# Side-chain replacements in a minibinder against ribosomal protein uL11

The target is large ribosomal subunit protein uL11 from Aeropyrum pernix.

Target sequence: MVKGSQVKPSTTELLLKAVSAKAPSGDPIHQKIGDLPFEKIVEIAIEKKPDLLAKTLKAAVKTILGSARSIGVTVDGKDPKEVTRQVDEGVYDAVLAKYEEKWEEAEG

Starting binder sequence: QDLKEAGKYFSIFVKYITKQIRGIFSKEERYRIYDFLNDWYKEVKNKLRKEIYLKAANEFLDVLLKTKDLEKAKEVLEEIKKEVQ

Structure prediction before any mutation:
């Protein structure tokens, strides 16, 4: 339990829980610990909105993708760096639009 | 070769659609619209010139708002997809 901010899991904890892993990969480049659908990344980004400085959903999602990369989690079967590039290319924009209202309503 | 540019225009179109259909369609209906657009874009993203993208997007929206019938609006985009395959 974190004193003062209470019961809110960190981004790493949410990612680990989502892939049912006990700890981050000790070698994220060569040893992946699980895979998540892109929509789960978006859901985590919205949950973490109050703790993120991102002003847009797309920026928040890219932050979560960076965290996933750092602990060895892949997204849609791809390295989060590639997924980040695809986000910038608009591949996921219709998915993101589905969550935009939820992002706008979230605290932060 | 223009995947980044095509994605940019599709992104603008999706954001515009979101504003136009909020208040007209239920949340569940809007999700189905977004799912279809995402799937359609994945199939055509590297096959259309950006000008055709914008025309297709405008025609889809025009039909969708006039008829309130997603299946009719989908036919517009499915026809364009057939022509590039």
């Amino acid at each position: 339990m974190v004193k003062g901010s209470q019961v809110k899991p960190s981004t790493t904890e949410l990612l680990l829980k989502a892939v049912s892993a006990k700890a981050p990969s000790g070698d994220p480049i060569h040893q992946k610990i699980g895979d998540l659908p892109f929509e789960k990344i978006v859901e985590i980004a919205i949950e973490k909105k109050p703790d993120l400085l991102a002003k847009t959903l797309k920026a928040a999602v890219k932050t979560i993708l960076g965290s996933a990369r750092s602990i060895g989690v892949t997204v849609d079967g791809k390295d989060p760096k590639e997924v980040t590039r695809q986000v910038d290319e608009g591949v996921y924009d219709a998915v993101l639009a589905k969550y935009e209202e939820k992002w706008e309503e979230a605290e932060g | 070769q223009d995947l980044k540019e095509a994605g940019k225009y599709f992104s603008i179109f999706v954001k515009y659609i979101t504003k136009q259909i909020r208040g007209i369609f239920s949340k569940e209906e809007r999700y189905r619209i977004y799912d279809f657009l995402n799937d359609w874009y994945k199939e055509v993203k590297n096959k259309l010139r950006k000008e055709i993208y914008l025309k297709a997007a405008n025609e889809f929206l025009d039909v969708l708002l006039k008829t309130k019938d997603l299946e009719k609006a989908k036919e517009v985009l499915e026809e364009i997809k057939k022509e590039v395959q």

All structures and binding outcomes here are computer predictions, not measurements.

## V to N at position 14 and L to Y at position 37

The starting binder is the first template, the design that a candidate is made from and compared with. It has no reliable placement on the target, so neither V14 in its first helix nor L37 in its second has assignable contacts.

With both replacements, predicted affinity is lower, and the template stays. The candidate cannot be placed reliably either, so contacts offer no explanation.

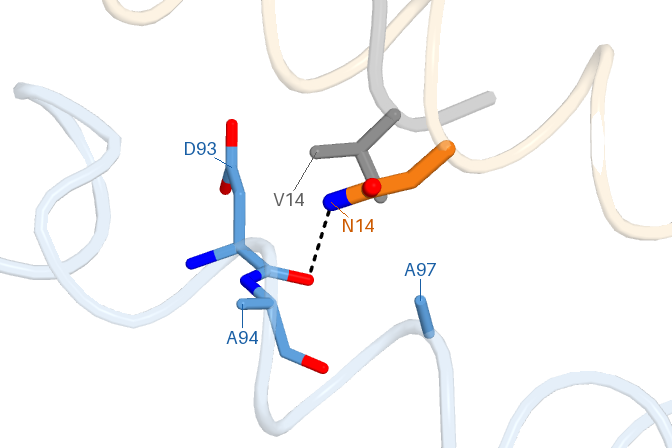
V to N at position 14, with the old side chain gray, the new one orange and target D93, A94 and A97 blue. Throughout, dashed lines are the polar contacts of just the one model drawn; the discussion ignores those that don't recur across predictions.

## Y to N at position 31 and Y to I at position 34

Two tyrosines in the binder's second helix are replaced, neither with known contacts. This candidate is a poorer predicted binder and is set aside. Its placement remains uncertain, and this comparison alone cannot separate the two replacements.

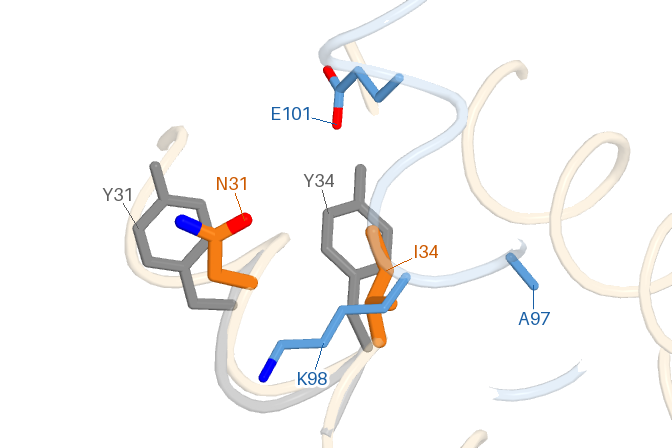
Y to N at position 31 and Y to I at position 34 near target A97, K98 and E101, with the old binder overlaid on the new pose.

## Y to N at position 31

Binder Y31, still without known partners, is now replaced alone. Predicted affinity is higher, and the candidate becomes the template.

The binder now has a credible placement, with N31 against target K98. The smaller side chain may let the helix settle where tyrosine does not. Since the preceding candidate differs only by isoleucine at position 34, that residue appears responsible for its decline.

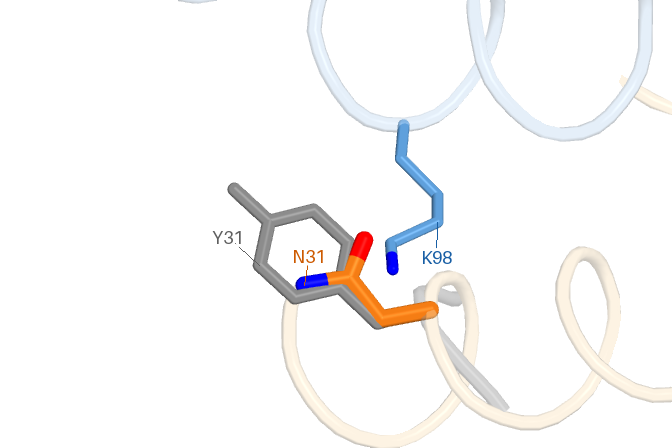
Y to N at position 31, beside target K98.

## V to Q at position 14

In the template, V14 rests against target D93 and A94. Glutamine here makes a far poorer predicted binder, so valine stays.

The candidate has no dependable docking position. A compact nonpolar group probably suits the methyl of target A94 better than a polar amide does, which also fits the earlier candidate carrying asparagine here.

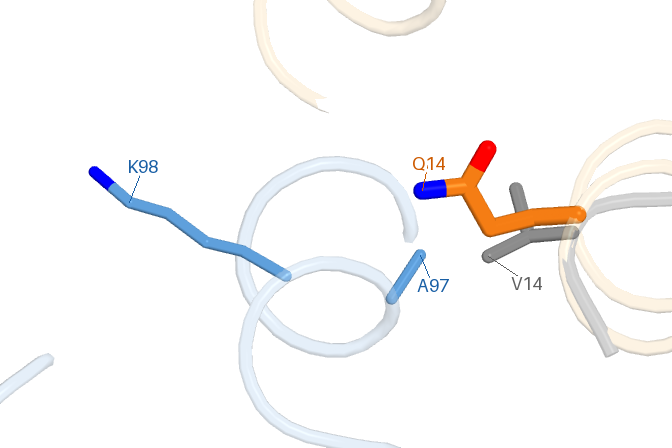
V to Q at position 14 near target A97 and K98, with the old binder overlaid on the new pose.

## Y to R at position 16 and K to R at position 45

Binder Y16, in the first helix, has no lasting target contact, while K45, in the second, grazes target V91. Predicted affinity is far higher with the two arginines, and both enter the template.

Binder R45 forms a salt bridge with target E89 and packs against V91, whereas binder R16 finds no steady partner. Elsewhere, binder L3 gains contact with target E89, and binder S11 loses a hydrogen bond to target D93. Arginine's broad, charged tip pairs well with a carboxylate, making R45 a plausible contributor, but neither replacement is tested alone.

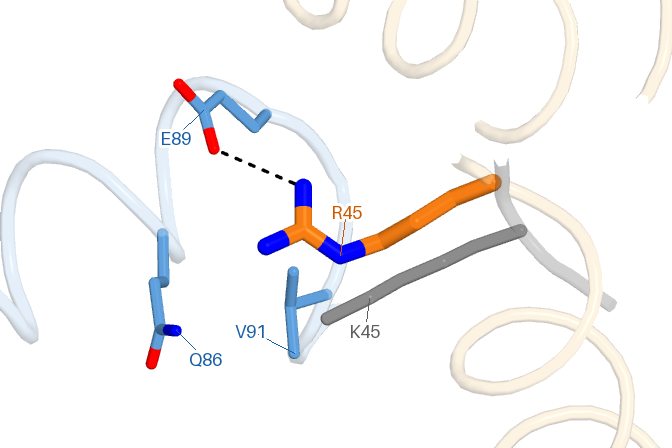
K to R at position 45, with target Q86, E89 and V91.

## L to I at position 37

Binder L37 only brushes target A94. Isoleucine leaves predicted affinity about the same and is not kept.

Binder I37 packs against target A94, and binder N38 gains hydrogen bonds to the target backbone at V91 and A94. However, binder R22 and R30 lose salt bridges to target E101, so gains and losses may cancel.

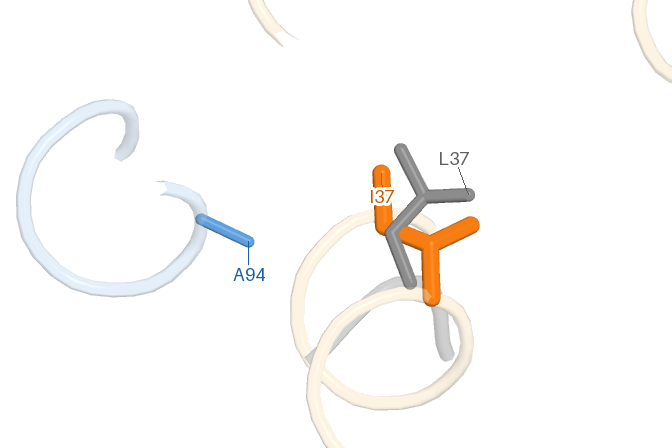
L to I at position 37, beside target A94.

## K to E at position 27

K27, early in the binder's second helix, donates a hydrogen bond to the backbone of target K98 and forms a salt bridge with target E101. Reversing its charge gives lower predicted affinity, and lysine is retained.

Binder E27 makes neither interaction and merely skims target K102. Binder R22 also loses its hold on target E101. The likely cause is an acid placed where the target's own acid favors a positive partner.

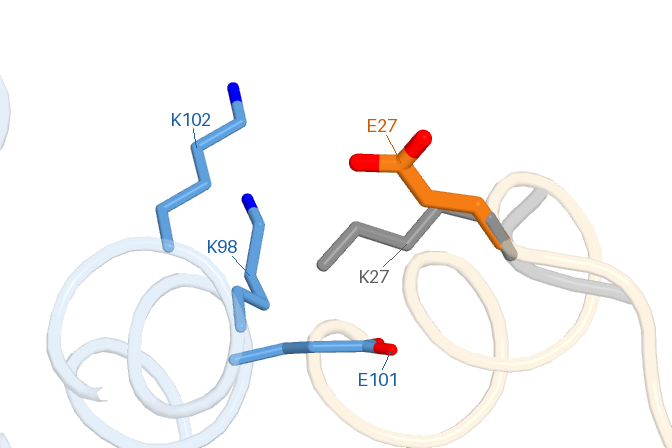
K to E at position 27, with target K98, E101 and K102.

## D to S at position 2

D2 lies in a loop at the binder's amino terminus and has no persistent target contact. The serine candidate is a poorer predicted binder and is dropped.

Serine finds no partner either, but contacts shift elsewhere. For example, binder Y41 gains packing against target E89, while binder R22 loses its salt bridge to target E101. No direct contact explains the result.

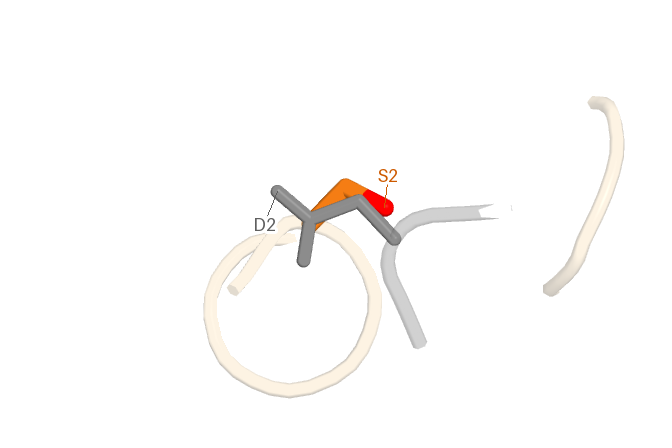
D to S at position 2, with no target residue close enough to draw.

## K to I at position 42

K42, in the binder's second helix, lies against target V91. Predicted affinity is essentially unchanged with isoleucine, and the template stands.

Binder I42 covers the same valine, suggesting that this contact needs a hydrocarbon surface more than a charge. Among other shifts, binder K4 gains packing against target D88, while binder V14 loses its contacts with target D93 and A94.

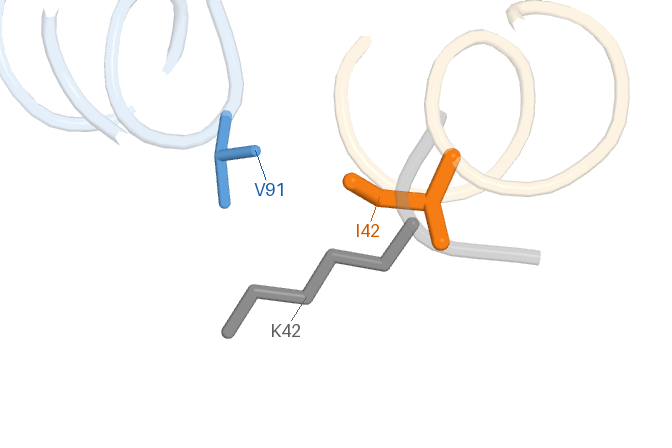
K to I at position 42, beside target V91.

## Y to L at position 34 and N to H at position 38

These positions sit one turn apart on the binder's second helix. Y34 covers target A94, A97 and K98, and N38 touches target V95. The pair of replacements yields a better predicted binder, which becomes the template.

Binder L34 keeps the tyrosine's partners. Binder H38 packs against target V91, Y92 and V95 and hydrogen-bonds to the V91 backbone, while binder S11 regains its bond to target D93. Histidine's ring may suit this site because it offers both a packing surface and a polar nitrogen, although this candidate alone cannot assign the credit.

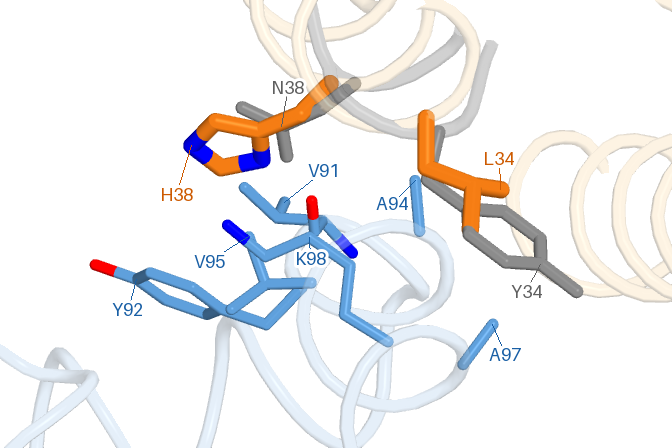
Y to L at position 34 and N to H at position 38, with target V91, Y92, A94, V95, A97 and K98.

## G to Y at position 7 and L to V at position 34

G7, in the binder's first helix, lightly touches target E89, G90 and D93, while binder L34 rests on target A94, A97 and K98. Predicted affinity is far lower, and neither replacement is kept.

The binder can no longer be placed with confidence. Tyrosine may be too large for the space around the glycine. Valine, like the isoleucine tried at position 34, branches near the backbone and is less favorable in a helix than leucine. Either or both could be responsible.

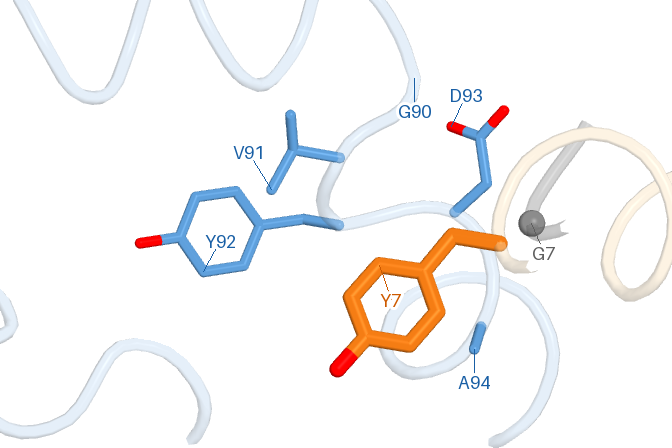
G to Y at position 7 near target G90 through A94, with the old binder overlaid on the new pose.

## L to Y at position 34

This candidate restores tyrosine where binder L34 meets target A94, A97 and K98. It is a comparable predicted binder, and the template keeps leucine.

Tyrosine touches the same residues, although binder L3 and Y41 lose contacts around target E89 and G90. Since leucine and tyrosine serve about equally here, the earlier paired gain is best attributed to binder H38.

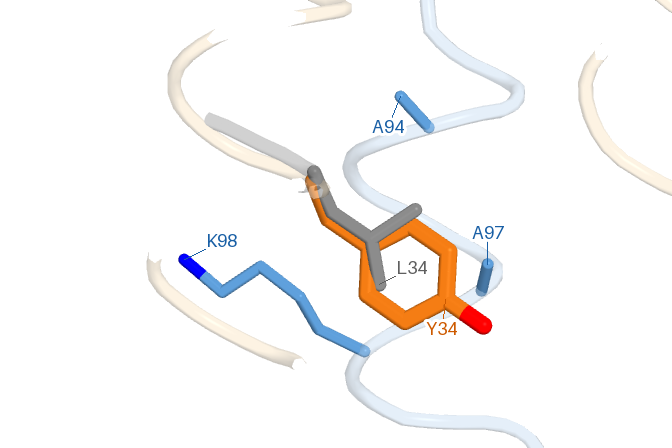
L to Y at position 34, with target A94, A97 and K98.

## L to A at position 48

L48 sits in the loop after the binder's second helix, without a stable target contact. With alanine, predicted affinity is slightly higher, and the candidate becomes the template. Alanine has no steady partner either, so the contacts leave this small gain unexplained.

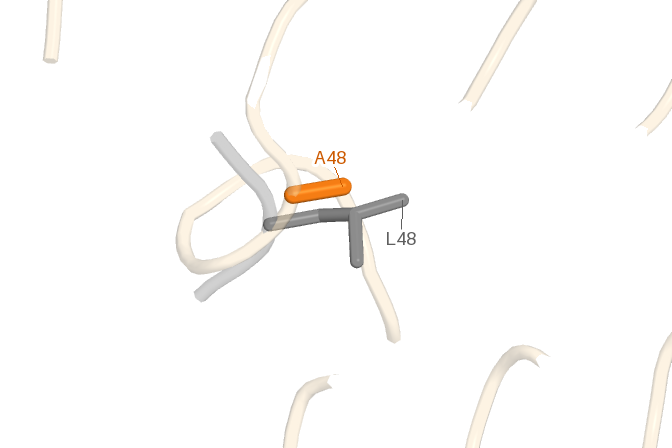
L to A at position 48, with no target residue close enough to draw.

## G to H at position 7 and F to R at position 10

In the binder's first helix, G7 grazes target E89, G90 and D93, and F10 lies over target D93 and A94. The candidate is a far poorer predicted binder and is discarded.

Binder H7 packs against target E89, and binder R10 hydrogen-bonds to that residue's backbone. The phenylalanine's packing is gone, as are contacts from binder L3 and Y41 to target E89. Crowding at position 7 would fit both candidates that enlarge it, but each carries a second replacement.

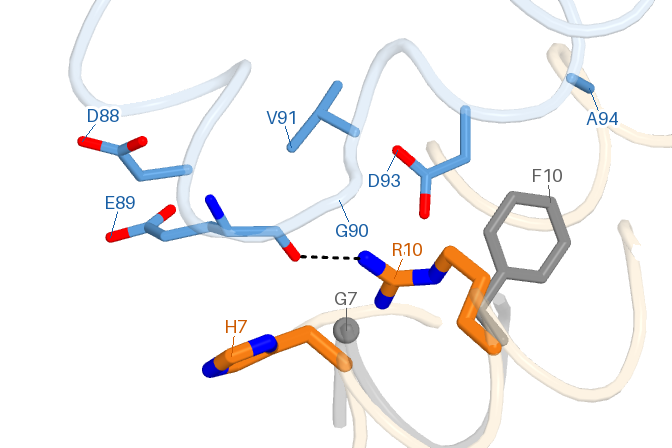
G to H at position 7 and F to R at position 10, with target D88, E89, G90, V91, D93 and A94.

## R to Y at position 22 and L to Y at position 37

Binder R22 reaches from a loop to pack against target E101 and form a salt bridge with it, while binder L37 just reaches target A94. The two tyrosines give far lower predicted affinity, leaving the template as it is.

No trustworthy placement emerges. Tyrosine cannot supply the salt bridge, and its bulk may fit poorly at position 37, where it also appears in an earlier poorer candidate. The two effects cannot be separated.

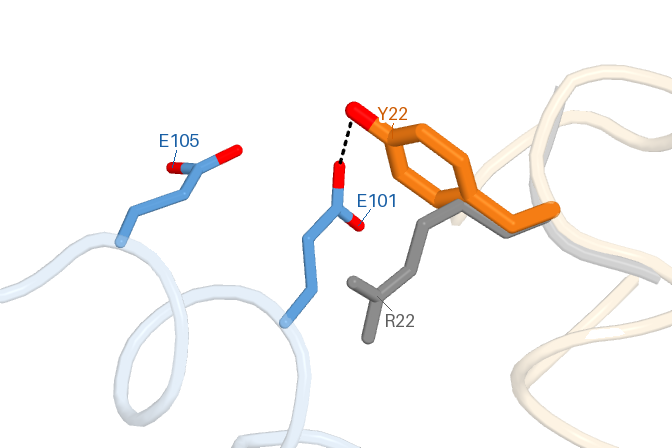
R to Y at position 22 near target E101 and E105, with the old binder overlaid on the new pose.

## K to I at position 42, alongside L34, H38 and A48

Binder K42 still rests on target V91 in the current template. Once again, isoleucine makes little difference to predicted affinity and is not adopted.

Binder I42 preserves that contact, supporting the idea that either side chain offers enough hydrocarbon. Binder K27 gains a salt bridge to target E101, and binder D35 no longer sits close to the like charge of target E39, but some packing against target Y92 and K98 is lost.

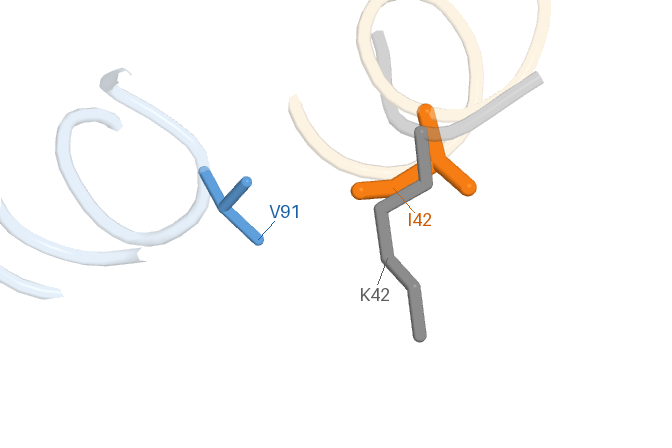
K to I at position 42, next to target V91.

## The resulting design and what the target favors

The best design is the template that acquires L to A at position 48. It also carries R16, N31, L34, H38 and R45, and is a far better predicted binder than the start, with a confidently modelled interface.

Final binder sequence: QDLKEAGKYFSIFVKRITKQIRGIFSKEERNRILDFLHDWYKEVRNKARKEIYLKAANEFLDVLLKTKDLEKAKEVLEEIKKEVQ

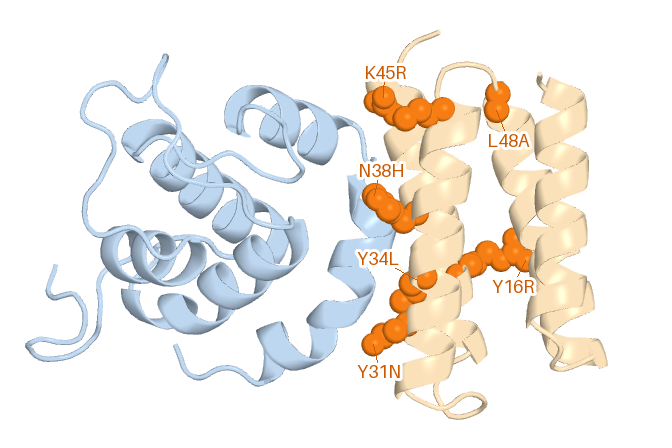
The whole final complex, with the target pale blue, the binder pale orange and side chains that differ from the start as orange spheres.

The predictions favor close packing along target V91 to K98. On the binder's first helix, nonpolar F10 and V14 cover target D93 and A94. On its second, the preferences are asparagine over tyrosine at position 31, leucine or tyrosine at 34, and histidine at 38, while position 42 accepts lysine or isoleucine. Binder Y41 hydrogen-bonds to the backbone of target E89, and binder D35 pairs with target K98, though neither is varied.

Positive side chains are favored at both ends of this patch, with binder R45 facing target E89 and binder R22 and K27 near target E101.

The predictions disfavor glutamate at binder position 27, glutamine at 14, isoleucine at 34 and, for unclear reasons, serine at 2. Less certainly, because the evidence comes from paired replacements, they favor keeping binder G7, F10 and R22 and avoiding valine at 34 and tyrosine at 37.